Nanobody edits against a Rhodococcus DUF6802 protein

The target was a DUF6802 domain-containing protein from Rhodococcus, possibly a single domain of the full protein. Its site lay mainly across beta strands, with a hydrophobic patch around V52, F68 and F74 bordered by polar side chains, loops and a short helix. All structures and binding outcomes here were computed, and none was measured.

Target sequence: MATMDSPLLPELDPESFGHGSGPVALTDLTHDIDGDGVLDTQTFVVGDSTVVASDMDGDGDADHLTMFDSSGGFESWEFQRHDDGTETWTRTDEGNLSGL

Starting nanobody, 124 residues: QVQLVESGGGSVQAGGSLRLSCAASGSISSILRMAWFRQAPGKGREGVAVIFSTGLSYDAVKGRFTISQDNAKNTLYLQMNSLKPEDTAMYYCAAEHNFYNVRSLLRPEGYAYWGQGTQVTVSS

Modelled complex:
């Protein structure tokens, strides 16, 4: 019965996403952004946002993601697993496409 | 490989409208994003609009230009309204399979595939 939900979009709520959000499991990799012949990136829509998320170490969870909203706003985030078992997201970039 | 062919350019008076088209062919199923750029004489190419394969789009020309796509026809459009003489330029369609980073979305270095361009001339 797992097949009736597959392929699922990654679970992510752009309005509540932040430092304490959990891992984002990628479900359908479609792009190879580092050119090594292995698909690493999924692009998907959730709500009014487009998310570009990449699994660069191959563990099935996104290591990096960027969210874009319909107004041109964006945020980029990196995921870290710490030695004490905690998992955090760090925002590495933010802004609006109008200021670029 | 991706081939892009622009059309719809021409001369219009200020205040007029034009719709540019860009027909895409080749390996188009994995294109992540497409964009319109323009280049006025003596200037660099500047991004005017970008659209993701998801349908999310952004236009840089303060609500006067609208990028859109018709996936059934593999065609990208730029609707240009309220045209001004400052919009006079060669307009280029561009496509890219990869994201890279946010800064690449409106820079010509962020795009691997380009059309030959279509001239837009706006007279006062």

Both chains are numbered sequentially, without an antibody numbering scheme. Every edit was to the nanobody, and each mutant was made from and compared with the current lead, initially the starting design.

Consider L32->T, in CDR1, where leucine lay against target H31 and T43. Predicted binding worsened. Threonine kept only H31, probably being too short to reach both.

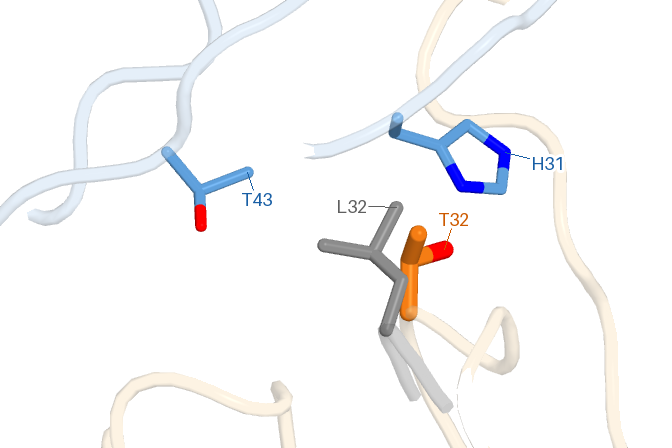
L32->T near target H31 and T43, with the old side chain gray, the new one orange and target residues blue. These views use one predicted model apiece and draw its polar contacts as dashes; the discussion ignores those that don't recur across predictions.

L56->W changed a CDR2 leucine that touched target T50 and F68. With this edit, the nanobody was predicted to bind better, and the mutant became the current lead. Tryptophan kept both contacts, reached target L97 and hydrogen-bonded to the backbone of target D69. Its broad ring and NH donor likely suited this border between hydrophobic and polar surface.

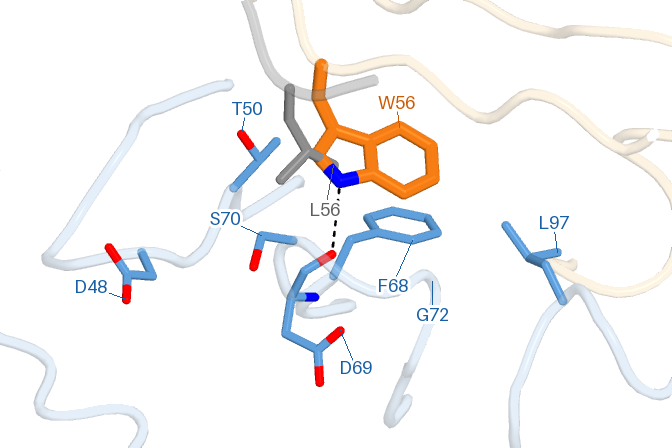
L56->W with target T50, F68, D69 and L97.

Y58->L replaced a CDR2 tyrosine that rested on target G72, L97 and S98 and hydrogen-bonded to the backbone of that serine. The edit was expected to weaken the complex greatly. Leucine touched only target L97, suggesting that hydrophobicity could not replace the ring's reach and hydroxyl.

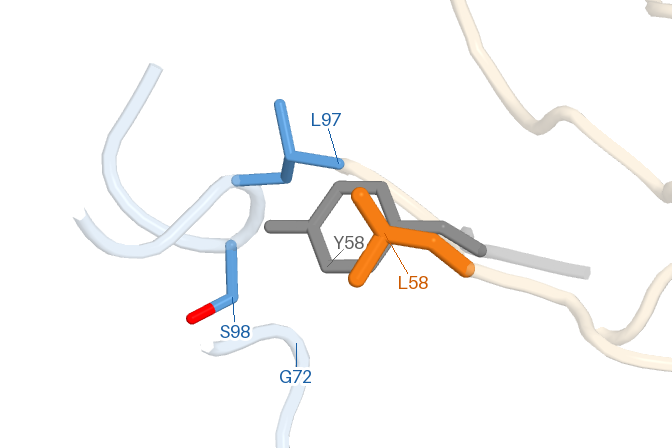
Y58->L with target G72, L97 and S98.

Consider L105->D, at a CDR3 leucine that sat against target F68. Predicted binding fell sharply. The mutant could not be placed reliably on the target, so its contacts were unknown. Burying a carboxylate beside a phenyl ring, on an already acidic target, would plausibly be costly.

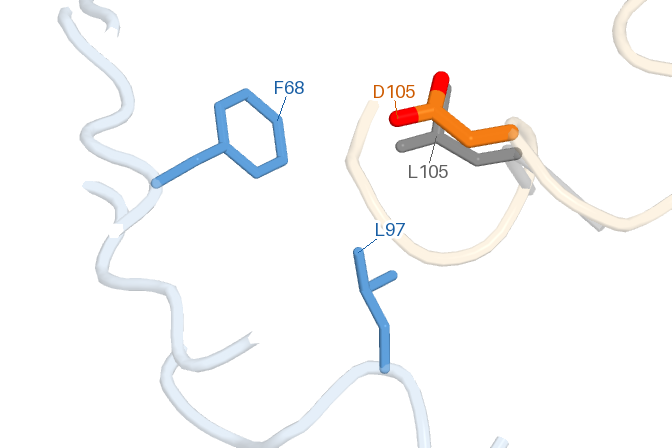
L105->D with target F68 and L97.

Y100->W altered a CDR3 tyrosine that touched target I33 and hydrogen-bonded to its backbone. Once the edit was made, the nanobody was predicted to bind about equally well, and the current lead stayed. Tryptophan lost the bond but touched both I33 and D34 of the target, perhaps an even trade.

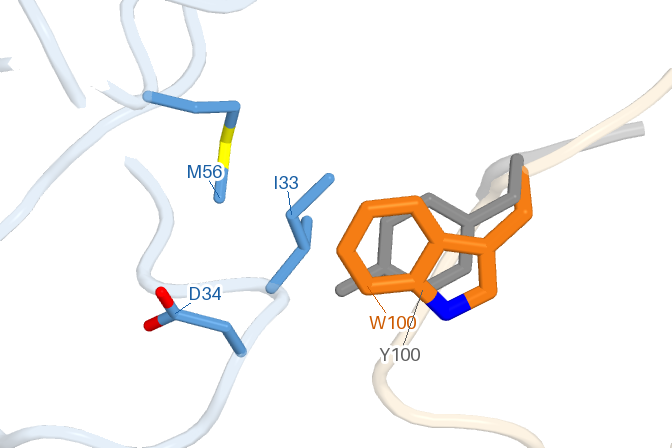
Y100->W with target I33, D34 and M56.

Y58->I returned to the tyrosine that lay on target G72, L97 and S98 and bonded to the backbone there. The expected result was a far weaker complex. Isoleucine kept all three neighbors but no hydrogen bond, which pointed to a role for the hydroxyl. As with leucine, nanobody R103 also lost its contact with target L100.

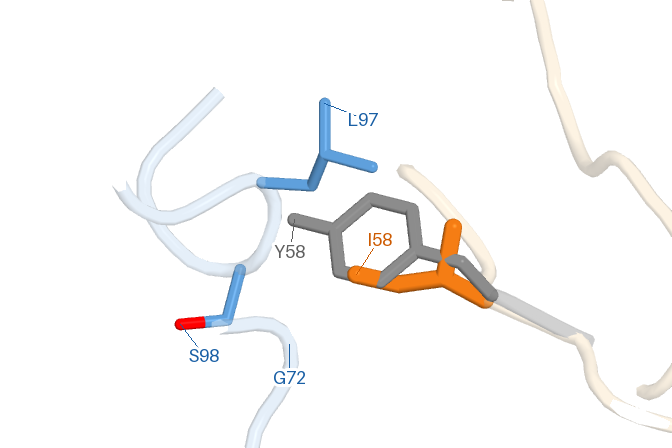
Y58->I with target G72, L97 and S98.

Consider N98->S, in CDR3, where asparagine touched target I33. Predicted binding improved, and the edit joined W56 in the current lead. Serine touched the same residue, so the contacts did not explain the gain. A smaller polar side chain may have fitted more easily against this target loop.

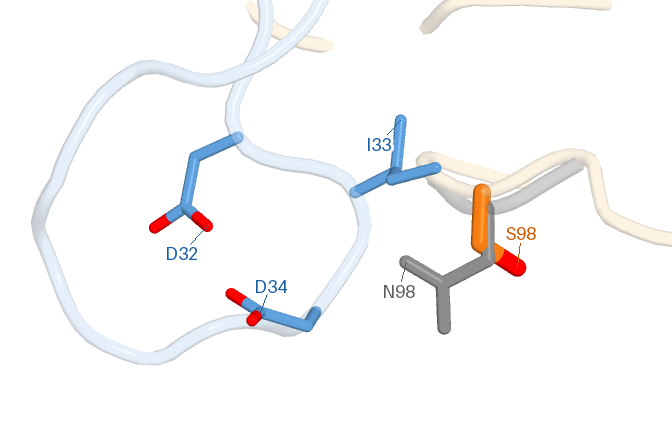
N98->S with target D32, I33 and D34.

L32->P changed the CDR1 leucine, which now touched only target H31. With proline there, the nanobody was predicted to bind far worse. The H31 contact survived, but nanobody F99 moved off target T66 and F68 and toward T43. Proline's constrained backbone and missing NH may have disturbed the neighboring loops.

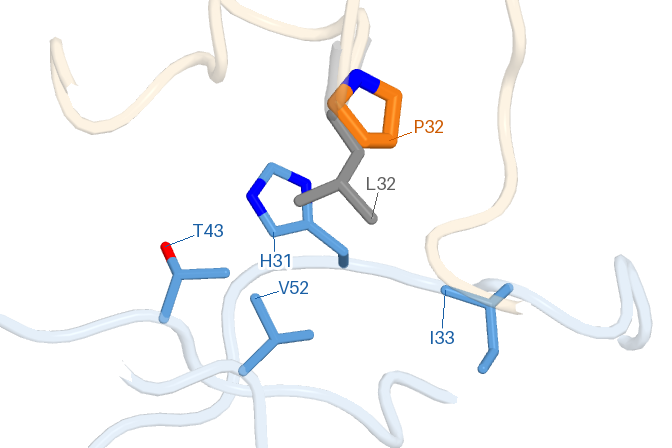
L32->P with target H31, I33, T43 and V52.

Y58->I was tried again, now alongside nanobody S98, with the tyrosine still bonded to the target backbone and resting on target G72, L97 and S98. The edit was expected to weaken the complex severely. This time isoleucine reached only target L97. Both isoleucine mutants lacked the ring and the hydrogen bond, the likely common cause.

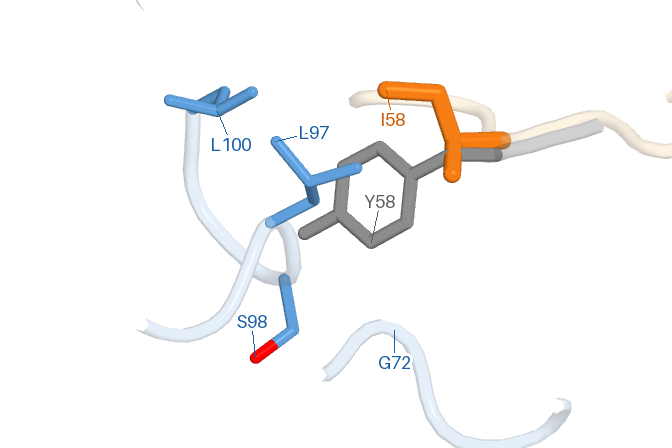
Y58->I with target G72, L97, S98 and L100.

Consider Y58->E, which put an acid in place of that tyrosine beside target G72, L97 and S98. Predicted binding was much poorer. Glutamate touched only target L97 and made no hydrogen bond. A polar tip alone was apparently not enough, and a carboxylate cannot donate a bond as a hydroxyl can.

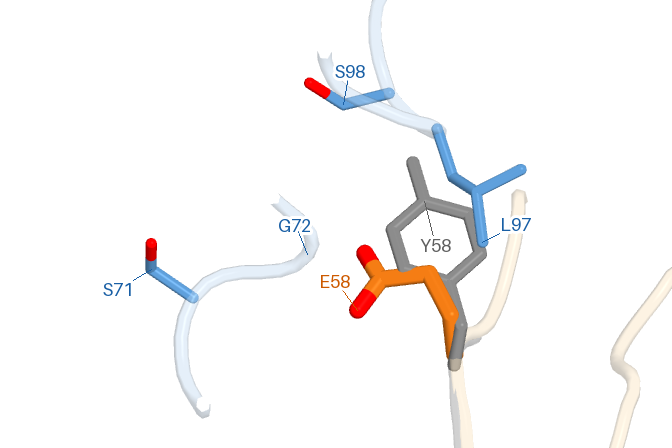
Y58->E with target S71, G72, L97 and S98.

F99->L changed the CDR3 phenylalanine lying over target V52, T66 and F68. When this edit was made, the nanobody was predicted to bind worse. Leucine kept all three contacts but probably covered the patch less fully than a flat ring. Nanobody Y100 also lost contact with target I33.

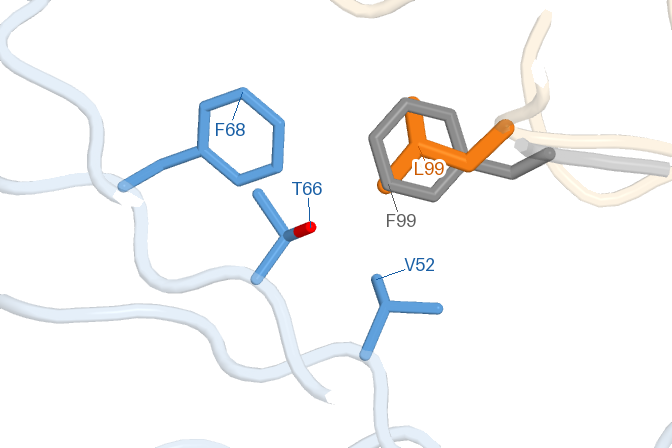
F99->L with target V52, T66 and F68.

W56->R replaced the tryptophan that touched target T50, F68 and L97 and bonded to the target's D69 backbone. A much weaker complex was expected. Arginine kept T50 and formed a salt bridge and a backbone hydrogen bond with target D48, but gave up the other three partners. An exposed charge pair probably could not repay that loss.

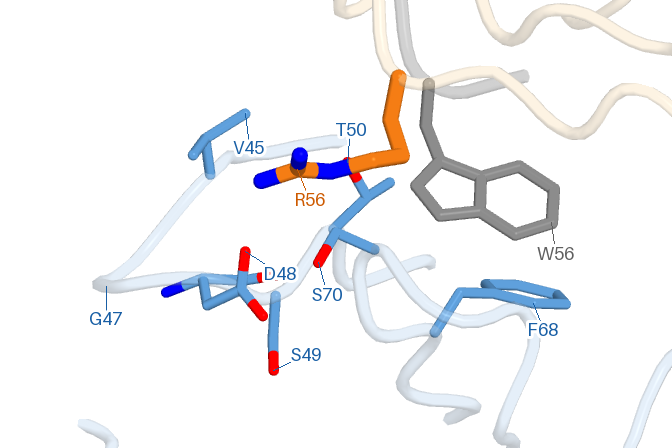
W56->R with target D48, T50 and F68.

Consider F52->L, in CDR2, where phenylalanine touched target V52 and F68. Predicted binding improved, and this mutant became the current lead. Leucine itself kept only F68, but nanobody S53 gained a hydrogen bond to target T43, and nanobody L32 regained contact with that threonine. Less bulk may have let the surrounding residues settle closer.

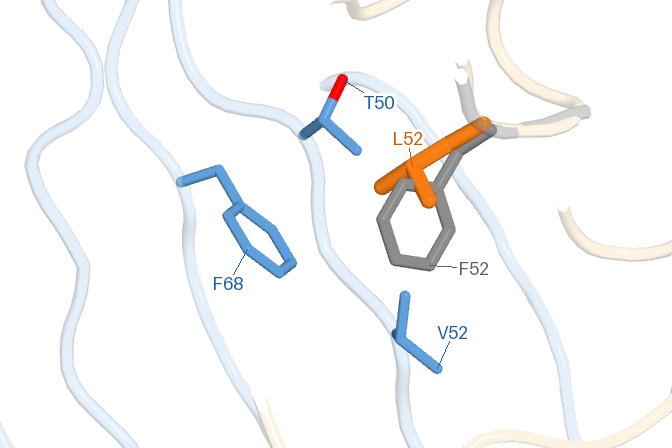
F52->L with target T50, V52 and F68.

L52->T changed that new leucine, which rested on target F68. With threonine in place, the nanobody was predicted to bind far worse. It only grazed F68, nanobody L32 and S53 lost target T43, and nanobody T54 lost target F44. The position seemed to need a medium-sized hydrophobic side chain, with threonine too short and polar.

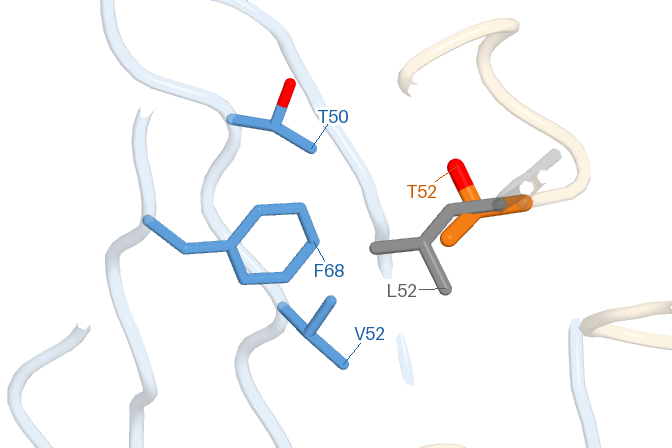
L52->T with target T50, V52 and F68.

I31->N altered a CDR1 isoleucine that only brushed target H31. The edit was expected to weaken the complex substantially. Asparagine made just as little contact, so direct interactions offered no explanation. In CDR3, nanobody S98 lost a hydrogen bond to the backbone of target I33, and V102 lost target L97, hinting that isoleucine had helped support the loops.

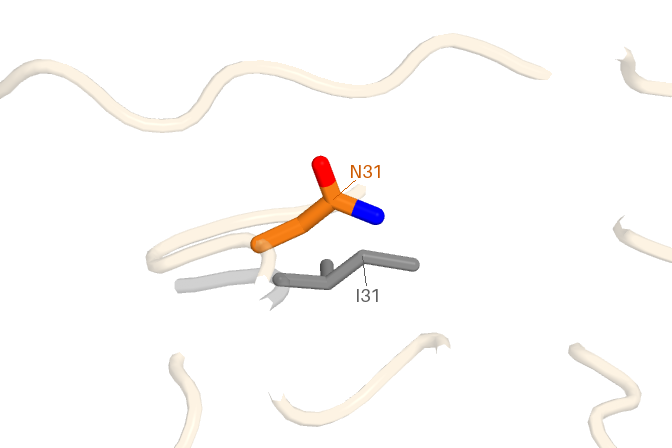
I31->N, with no target residue near enough to be drawn.

Consider S53->T, at the CDR2 serine hydrogen-bonded to target T43. Predicted binding was about unchanged, and the current lead was kept. Threonine made the same bond, so the shared hydroxyl probably mattered more than the added methyl group.

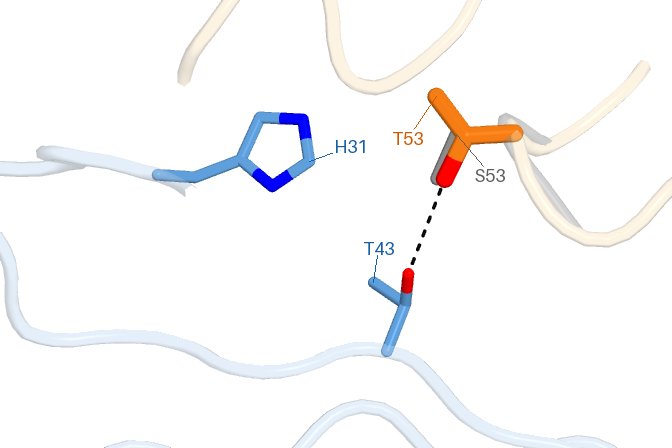
S53->T with target H31 and T43.

The best design overall carried F52->L + L56->W + N98->S. It was predicted to bind far better than the starting nanobody, and its interface was modelled with confidence.

Final sequence: QVQLVESGGGSVQAGGSLRLSCAASGSISSILRMAWFRQAPGKGREGVAVILSTGWSYDAVKGRFTISQDNAKNTLYLQMNSLKPEDTAMYYCAAEHSFYNVRSLLRPEGYAYWGQGTQVTVSS

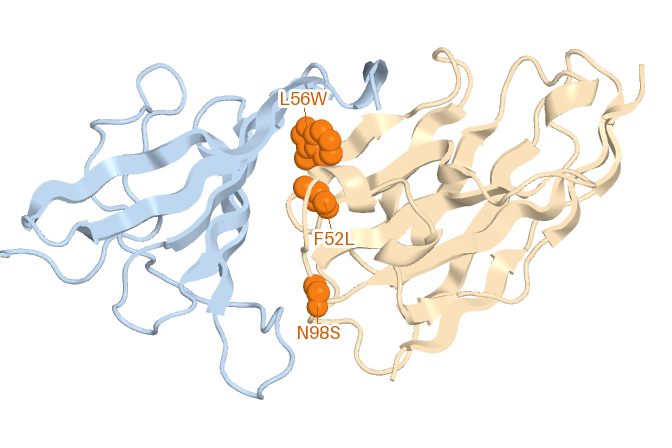
The final complex, with the target pale blue, the nanobody pale orange and the side chains that differ from the start as orange spheres.

The predictions favored hydrophobic cover around target F68, supplied by nanobody L52, W56, F99, V102 and L105. Large rings did best at positions 56 and 99, while leucine suited 52 better than either phenylalanine or threonine. At the patch's edge, they favored rings that also hydrogen-bonded to the target backbone: nanobody W56 to D69, and nanobody Y58 to S98. Every replacement tried for Y58 was predicted to be far worse.

Elsewhere in the nanobody, the predictions favored a small serine at 98 beside target I33, serine or threonine at 53 to bond with target T43, and retention of I31 and L32. Position 100 tolerated either tyrosine or tryptophan. Nanobody T54 hydrogen-bonded to target T50 and nanobody R103 paired with target D93, though neither was tested by an edit. The predictions argued against charges at 56, 58 or 105, proline at 32, and short polar side chains at 31, 32 or 52.